# Mutating an antibody Fv against GrdX

The antibody covered a surface of GrdX, a protein from Peptoniphilaceae, where a helix bearing both charged and hydrophobic side chains lay beside strands and loops. All structures and effects on binding described here came from modeling, and none was tested experimentally.

Target sequence: MEKDIVIVTNNSYVINEYDNTINIDGEYLDVLYKVRDLTHLGYSLVTHPLAASIRMFYSPVRSVVMRKGFSERSIEIIENSIEKYINTMGVRKPDYRNGEDYCTLDAVLLKEGIEN

Starting design: VH: QVQLVQSGAEVKKPGASVKVSCKASGYKDTDLFNNWVRQATGQGLEWMGWMHPSNDKAGYAQKFQGRVTMTRNTSISTAYMELSSLRSEDTAVYYCARYVLQKKPGGFFENEVWGQGTTVTVSS VL: QSVLTQPPSVSAAPGQKVTISCSGSSSKFQYHRIYWYQQLPGTAPKLLIYSNNQRPSGIPDRFSGSKSGTSATLGITGLQTGDEADYYCGTYNHSEPHKYVFGGGTKLTVL

Predicted structure:
């Protein structure tokens, strides 16, 4: 369960709760870019880079679980996720006003994804 | 902590092959032999390819497709790069490099560890 | 085939600040995360900066990285004679399967 997993995140609630985080100073898209780099460094996705809810695309934060182990499918998934995020958001900004609520929701979804 | 130790210098004739080894030490868990890079004298760094340790998949730079093979022996924590049909232009120092996540309180430090380099000389 | 352009050389005096640029010719450069390497004479390269602006353990904070638009920059303050080296930027080329690309390198001379 916890062995060899890492959490790529810009969410301070997740950073403060877990001790196996890669901390991103940046936006949602910066988390996705780091996830992409890690897929080329021998990590694969455990959780999906994008949350299922369209509302969560406006979240200023995202947490993604990865593990050691190369996967060509993970590369494909993250590339498609980046494209989908950029196309969906266009010039739209994250909903910073509700940032604390998004931090809480992201942390809950992360816990469910780890425990699944 | 993690050290990459490469095999010694090689002198080869054109048309021959060379196989460089890269042994990881001071490491308990899954090894990720990440990159092979070469550098001719007085020139820049040139990425050759990488080998993914989990499934023996390799990705090669287009320039080396068909001439390079990357393999491993996990029982001795050793990766290999073999370059065939050598030419004088292949004279270079060959490096292995590996991405490393170093555990710390509250997360990880990220780094990249490089082997000392293996000089390959191709001459008539 | 490098898609990353660096000046071939830069120089500055001890104690000064120097910057080294790394430019991508592709419109996709804005989506790349840039890595920086130091290669001291006769040694293997060493990672200085990862993911545009992050330092590995053991790299002093006088080394910094930034990226905007079509350009990335390595900054070195408090320049020392021991900083005389070749510096490379690098990135994953996500438009091609599993490629990594280095810039051509910049020779830093400390005068």
């Amino acid at each position: 369960m916890e062995k060899d997993i890492v959490i790529v995140t810009n969410n301070s609630y997740v950073i403060n709760e877990y001790d196996n985080t890669i901390n991103i100073d940046g936006e949602y898209l910066d988390v996705l870019y780091k996830v992409r780099d890690l897929t080329h460094l021998g990590y694969s996705l455990v959780t999906h880079p994008l949350a299922a809810s369209i509302r969560m695309f406006y979240s200023p934060v995202r947490s993604v679980v990865m593990r050691k182990g190369f996967s060509e499918r993970s590369i494909e998934i993250i590339e498609n996720s980046i494209e989908k995020y950029i196309n969906t958001m266009g010039v739209r900004k994250p909903d910073y006003r509700n940032g604390e609520d998004y931090c809480t929701l992201d942390a809950v979804l992360l816990k469910e994804g780890i425990e699944n | 902590q993690v050290q990459l130790v490469q095999s010694g210098a090689e002198v080869k004739k054109p048309g021959a092959s060379v196989k460089v080894s890269c042994k990881a030490s001071g490491y308990k868990d899954t090894d990720l032999f990440n990159n092979w890079v070469r550098q001719a004298t007085g020139q820049g760094l040139e990425w050759m390819g990488w080998m993914h340790p989990s499934n023996d998949k390799a990705g090669y730079a287009q320039k080396f497709q068909g001439r390079v093979t990357m393999t491993r022996n996990t029982s001795i924590s050793t990766a290999y790069m073999e370059l065939s049909s050598l030419r004088s232009e292949d004279t270079a120092v060959y490096y292995c490099a590996r991405y490393v996540l170093q555990k710390k309180p509250g997360g990880f430090f990220e780094n990249e560890v490089w082997g000392q380099g293996t000089t390959v000389t191709v001459s008539s | 085939q490098s898609v990353l352009t660096q000046p071939p050389s830069v120089s500055a005096a001890p104690g000064q600040k120097v910057t080294i640029s790394c430019s991508g010719s592709s419109s996709k450069f804005q989506y790349h995360r840039i890595y920086w390497y130091q290669q001291l004479p006769g040694t293997a390269p060493k990672l200085l900066i990862y993911s545009n602006n992050q330092r590995p353990s053991g790299i002093p904070d006088r080394f910094s990285g930034s990226k905007s638009g079509t350009s990335a920059t390595l900054g070195i303050t408090g320049l020392q004679t021991g900083d005389e080296a070749d510096y490379y930027c690098g990135t994953y080329n996500h438009s091609e399967p599993h490629k990594y690309v280095f810039g051509g390198g910049t020779k830093l001379t400390v005068l």

Residues are numbered sequentially along each chain. At the start, VL lay mainly along the target helix around D37 and H40, CDR-H3 reached the target strand at T21 and I22, and CDR-H2 met the target loop at F70.

## VH G106->R and G107->K

This pair produced a large predicted loss against the starting design. Both CDR-H3 glycines had made backbone hydrogen bonds, G106 to target T21 and G107 to target D19. The variant could not be placed reliably on the target; long, charged side chains may have disturbed that close approach.

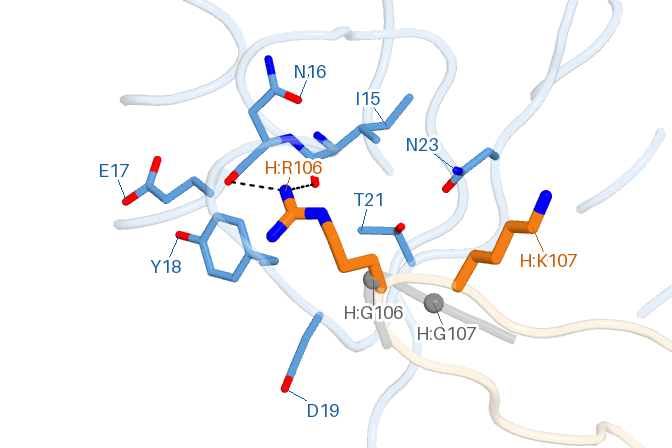
VH G106->R and G107->K near target D19 and T21, with old side chains gray, new ones orange and target residues blue. Throughout, dashed lines are the polar contacts of just the one model drawn; the discussion ignores those that don't recur across predictions.

## VH Y27->N, S54->Y and F108->R

The variant ranked far worse than the start, and its position was uncertain. VH Y27 had lacked a stable contact, but S54 had bonded to the target F70 backbone and F108 had rested against target V6, N20 and T21. Arginine's charge plausibly suited that partly hydrophobic patch poorly.

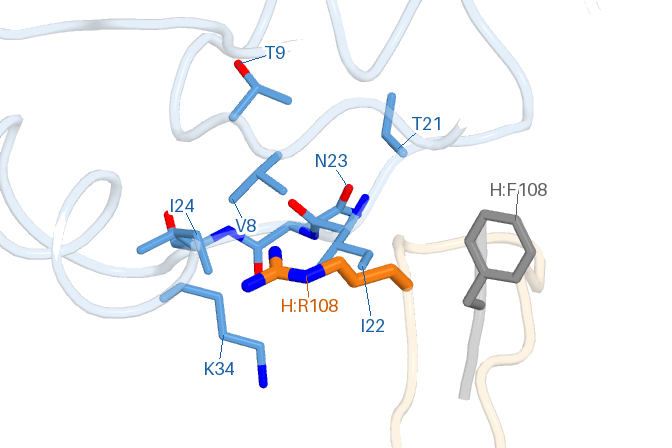
VH F108->R near target T21 and I22, overlaid on the earlier design's pose.

## VH E110->Q and VL Y31->R

Predicted affinity decreased sharply. Glutamine removed the charge behind the salt bridge from VH E110 to target K34, while arginine replaced a CDR-L1 ring that had leaned on target Y33. No dependable complex emerged, although a more positive binder might have been unwelcome near target K34 and R36.

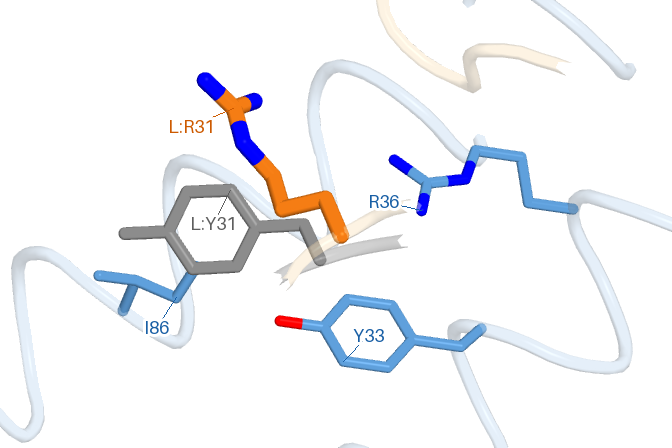
VL Y31->R near target Y33 and R36, overlaid on the earlier design's pose.

## VH W50->L, G106->Q and G107->T

These mutations scored far below the start. They removed the CDR-H2 tryptophan that had touched target H40, along with both glycines bonded to target T21 and D19. Reduced packing or a less flexible loop could have contributed, but the modeled arrangement was too uncertain to tell.

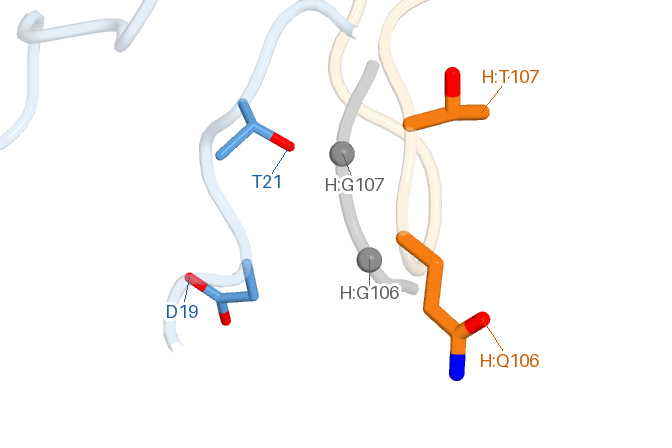
VH G106->Q and G107->T beside target D19 and T21.

## VH T30->R, H52->N and F108->Y

A large predicted loss followed, with no reliable placement. VH T30 had made no lasting contact, whereas H52 had lain against target F70. Tyrosine at VH 108 added a hydroxyl to a ring that had touched target V6, and burying an unpaired hydroxyl was one possible cost.

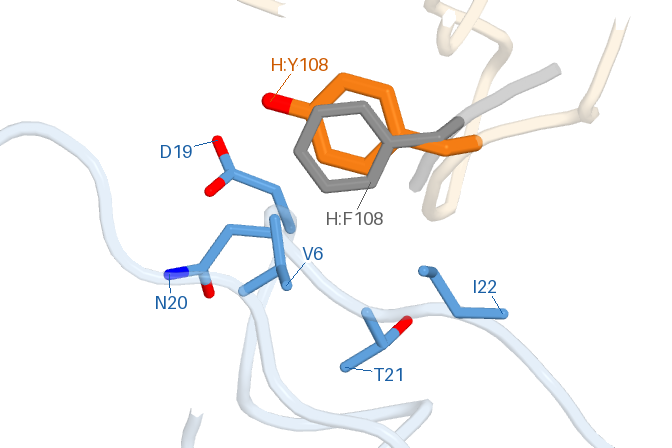
VH F108->Y beside target V6, N20 and T21.

## VH T30->S, S54->R and K103->G

This combination ranked far worse and left the binding geometry unresolved. Besides the noncontacting VH T30, it replaced two hydrogen bond partners of the target backbone: S54 at target F70 and K103 at target D19. Arginine may have been too long for the first role, and glycine had no side chain for the second.

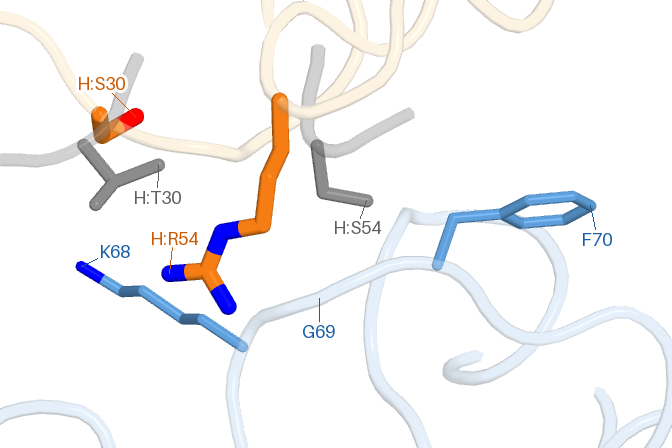
VH S54->R and T30->S near target K68, G69 and F70.

## VH N34->I, VH L101->Y and VL H94->W

Predicted affinity fell steeply, and no trustworthy pose was found. VH N34 had no regular partner, but L101 had nestled against target I22 and Y43, and VL H94 had hydrogen bonded to target R36, D37 and H40. The larger rings perhaps crowded these sites.

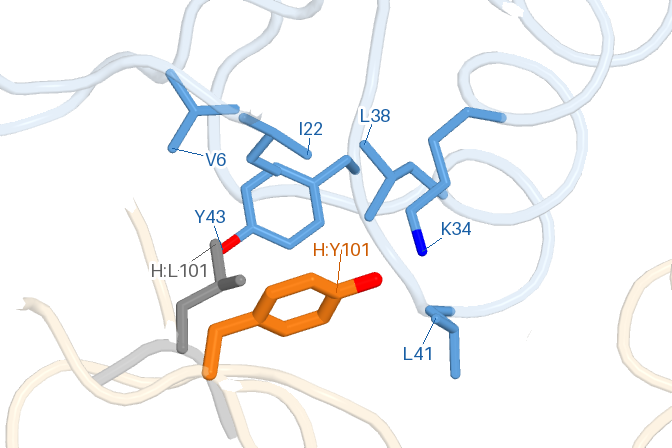
VH L101->Y among target I22, L38 and Y43.

## VH L32->D, N55->V and F108->P

The variant scored far below the start, without a convincing placement. VH L32 and N55 had made little or no contact, unlike F108 at target V6, N20 and T21. Proline, which restricts the backbone and lacks an amide hydrogen, may have fitted poorly beside that strand.

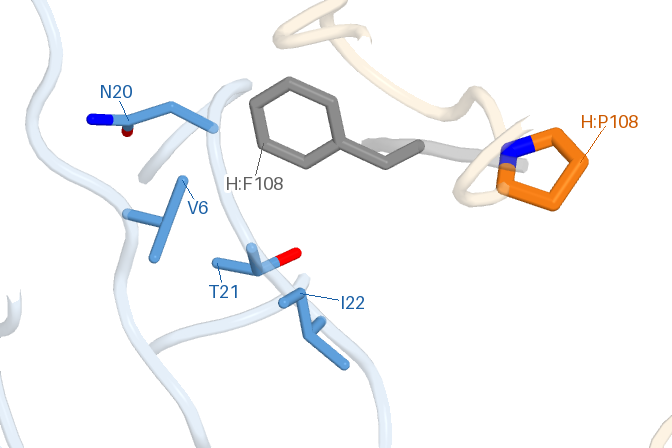
VH F108->P near target V6, N20 and T21, overlaid on the earlier design's pose.

## VH Y99->G and VL Y31->F

The result was a large predicted loss, so the start remained the best design so far. Glycine removed the CDR-H3 ring that had covered target L38, L41 and Y43, while phenylalanine removed only a hydroxyl near target Y33. Lost hydrophobic packing seemed the likelier cause, though the new contacts could not be determined.

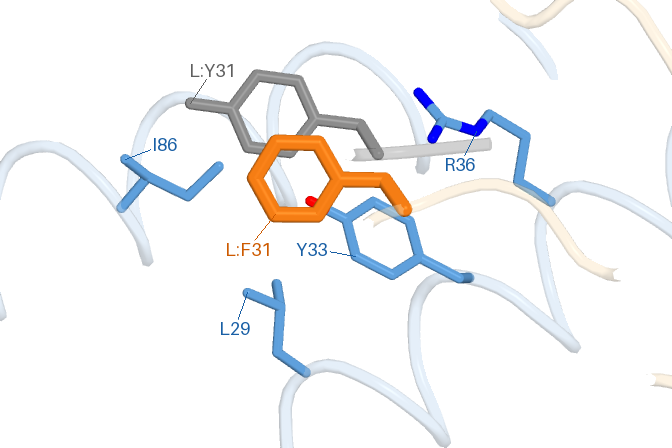
VL Y31->F beside target Y33 and R36.

## VL Y92->F and H98->G

This CDR-L3 pair ranked better, and both mutations were carried forward. VL F92 kept the tyrosine's packing against target H40 and L41 and added D37. VL G98 gave up contacts with target F70 and I75, but its backbone hydrogen bonded to target H40. Trimming these side chains may have let the loop settle against the helix.

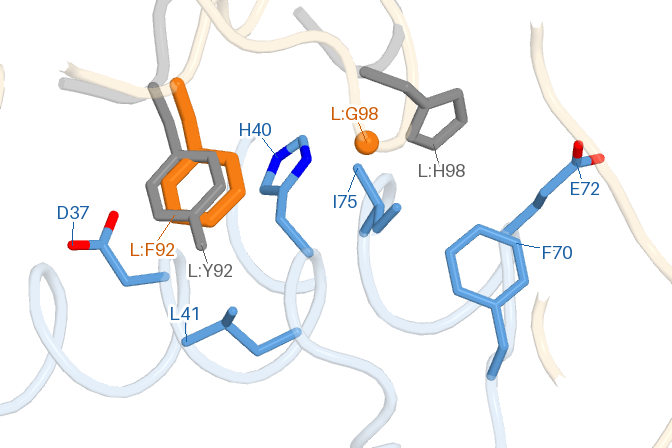
VL Y92->F and H98->G near target D37, H40, L41 and F70.

## VH D31->N, VL Y31->S and VL R33->Y

Predicted affinity increased, making this the best design so far. VL Y33 exchanged arginine's salt bridge to target D30 for a hydrogen bond to that residue's backbone, and lay against target Y33 and K34. VL S31 preserved the contacts with target Y33 and R36, while VH N31 lost only a glancing touch of target K68. Elsewhere, VH G106 gained a bond to target N23 and VH F108 reached target I22, so the benefit may have been distributed.

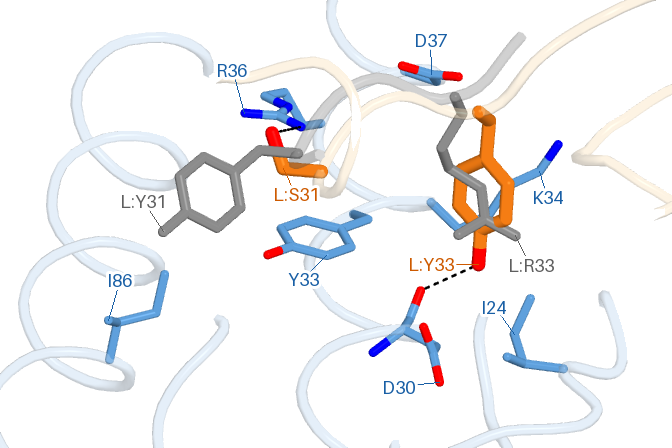
VL R33->Y and Y31->S near target D30, Y33, K34 and R36.

## VH D29->N, VL Y33->S and VL P97->M

The variant scored far below the best design so far. At VH 29, a salt bridge to target K68 became a hydrogen bond. VL S33 bonded to target D37 but abandoned target D30, Y33 and K34, and VH K103 lost its bond to target D19. VL M97 touched target F70 and I75 as proline had, suggesting the cost lay elsewhere.

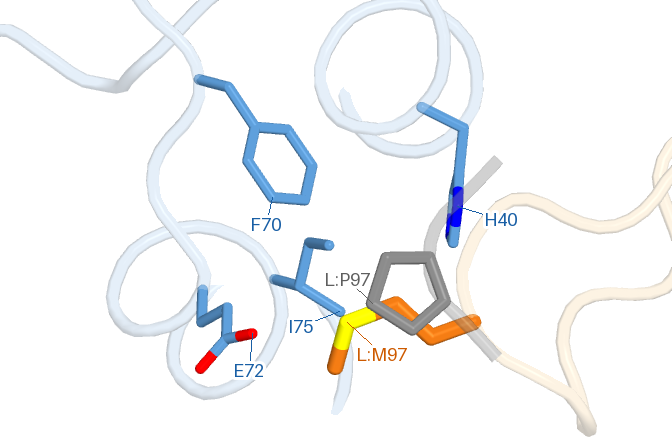
VL P97->M beside target F70 and I75.

## VH L101->M, VL S31->L and VL F92->H

These mutations brought a predicted loss. VH M101 retained leucine's contacts with target V6, I22 and Y43. However, VL L31 no longer held target Y33 and R36, and VL H92 lost target D37, pointing to a poorer fit along the helix.

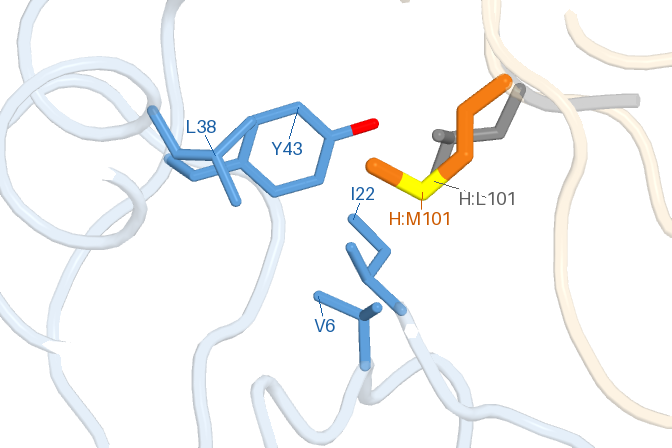
VH L101->M beside target V6, I22 and Y43.

## VH L101->M, VH G106->Q and VL F92->S

This set ranked worse and was also discarded. Methionine again preserved the packing, but VH Q106 lost glycine's backbone bonds to target T21 and N23. The small VL S92 merely grazed target D37, leaving H40 and L41, and the bond from VL G98 to target H40 disappeared. Either site could have explained the decline.

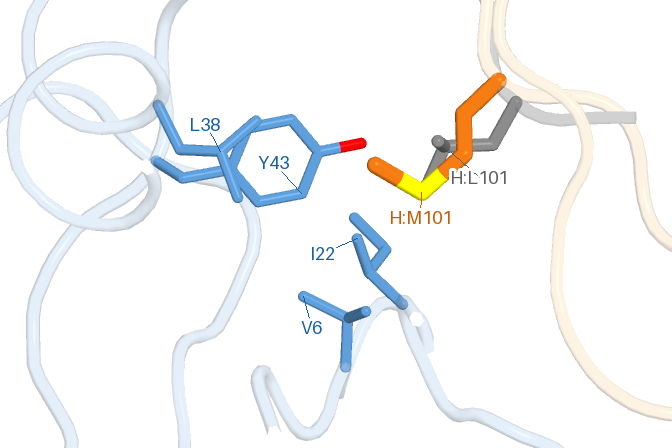
VH L101->M among target V6, I22, L38 and Y43.

## VH F33->N, N34->I and F108->L

Together these gave a predicted gain and were kept. VH L108 retained packing against target V6, N20 and I22 and the backbone bond to T21, which it now also packed against. In CDR-H1, N33 surrendered most of the contact with target L41 and G42, and I34, like the asparagine, had no stable partner.

VH W50 gained packing against target H40, and VH P53 against target G42 and F70, perhaps because removing the VH F33 ring made room. The gain came despite lost links from VH K57, K103 and G106 to target E72, the D19 backbone and T21, respectively.

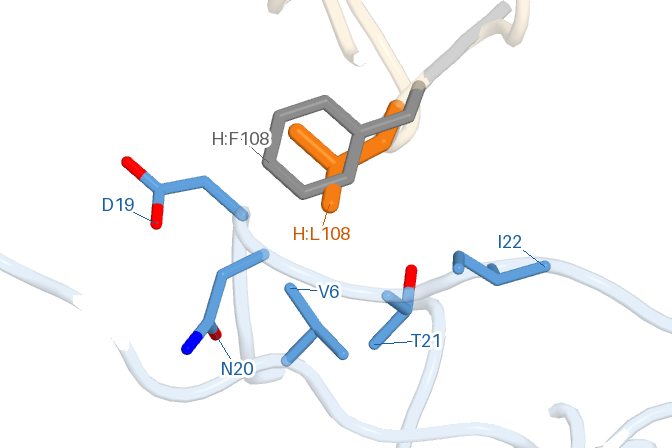
VH F108->L beside target V6, N20, T21 and I22.

## VH N33->D, VL S51->Y and VL F92->Y

Predicted affinity decreased greatly relative to the best design so far. VH D33 formed a salt bridge with target K68, and VH P53 reached target G69. But VL Y51 in CDR-L2 lost serine's hydrogen bond to target K34, VL Y92 lost target D37, and VH W50 left target H40. The new contacts apparently could not offset these losses along the helix.

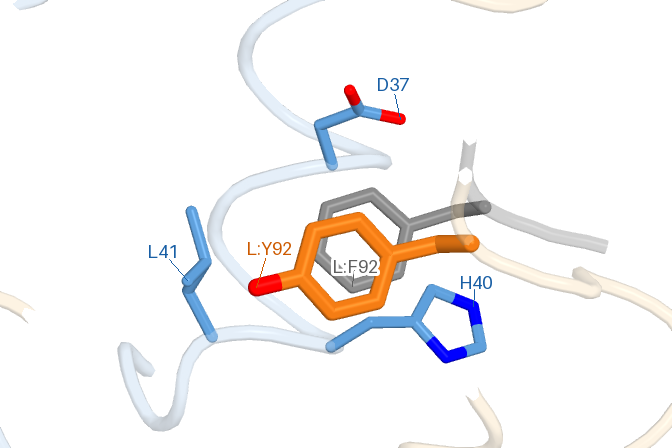
VL F92->Y beside target D37, H40 and L41.

## The resulting design and what the predictions favored

The best design overall ranked far better than the start and had a confidently modeled interface. It carried VH D31->N, F33->N, N34->I and F108->L, with VL Y31->S, R33->Y, Y92->F and H98->G.

Final design: VH: QVQLVQSGAEVKKPGASVKVSCKASGYKDTNLNINWVRQATGQGLEWMGWMHPSNDKAGYAQKFQGRVTMTRNTSISTAYMELSSLRSEDTAVYYCARYVLQKKPGGLFENEVWGQGTTVTVSS VL: QSVLTQPPSVSAAPGQKVTISCSGSSSKFQSHYIYWYQQLPGTAPKLLIYSNNQRPSGIPDRFSGSKSGTSATLGITGLQTGDEADYYCGTFNHSEPGKYVFGGGTKLTVL

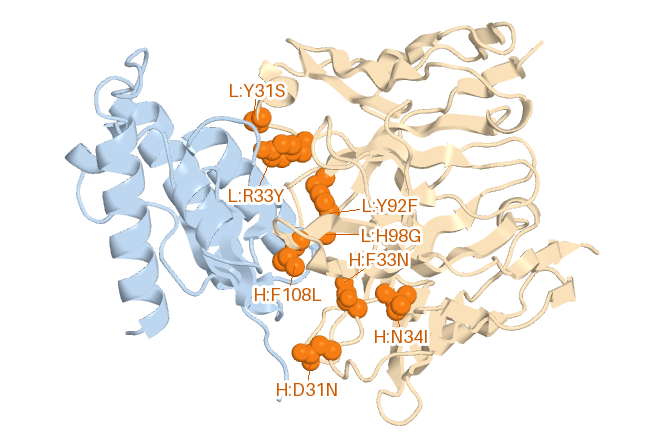
The whole final complex, with the target pale blue, the binder pale orange and side chains changed from the start as orange spheres.

Because mutations always came in groups, preferences at single positions remained inferences. Along the target helix, the predictions favored aromatic packing: VL Y33 against target Y33 and K34, VL F92 and VH W50 around target H40, and VH Y99 over target L38 and L41. Polar partners accompanied these rings, with VH E110 and VL S51 meeting target K34, and VL Y35 and H94 meeting target D37. Small residues suited VL 31 and 98, whose backbones bonded to target R36 and H40.

At the target strands, the favored design placed leucines at VH 101 and 108 against target I22 and kept glycines at VH 106 and 107. At the target loop, it paired acidic VH D29 with target K68 and surrounded target F70 with VH H52, P53 and S54.

The predictions argued against combinations that enlarged those glycines or VH S54, put a charge or proline at VH 108, neutralized VH D29 or E110, or stripped rings from the helix contacts. They favored hydrophobic packing that left room for backbone hydrogen bonds.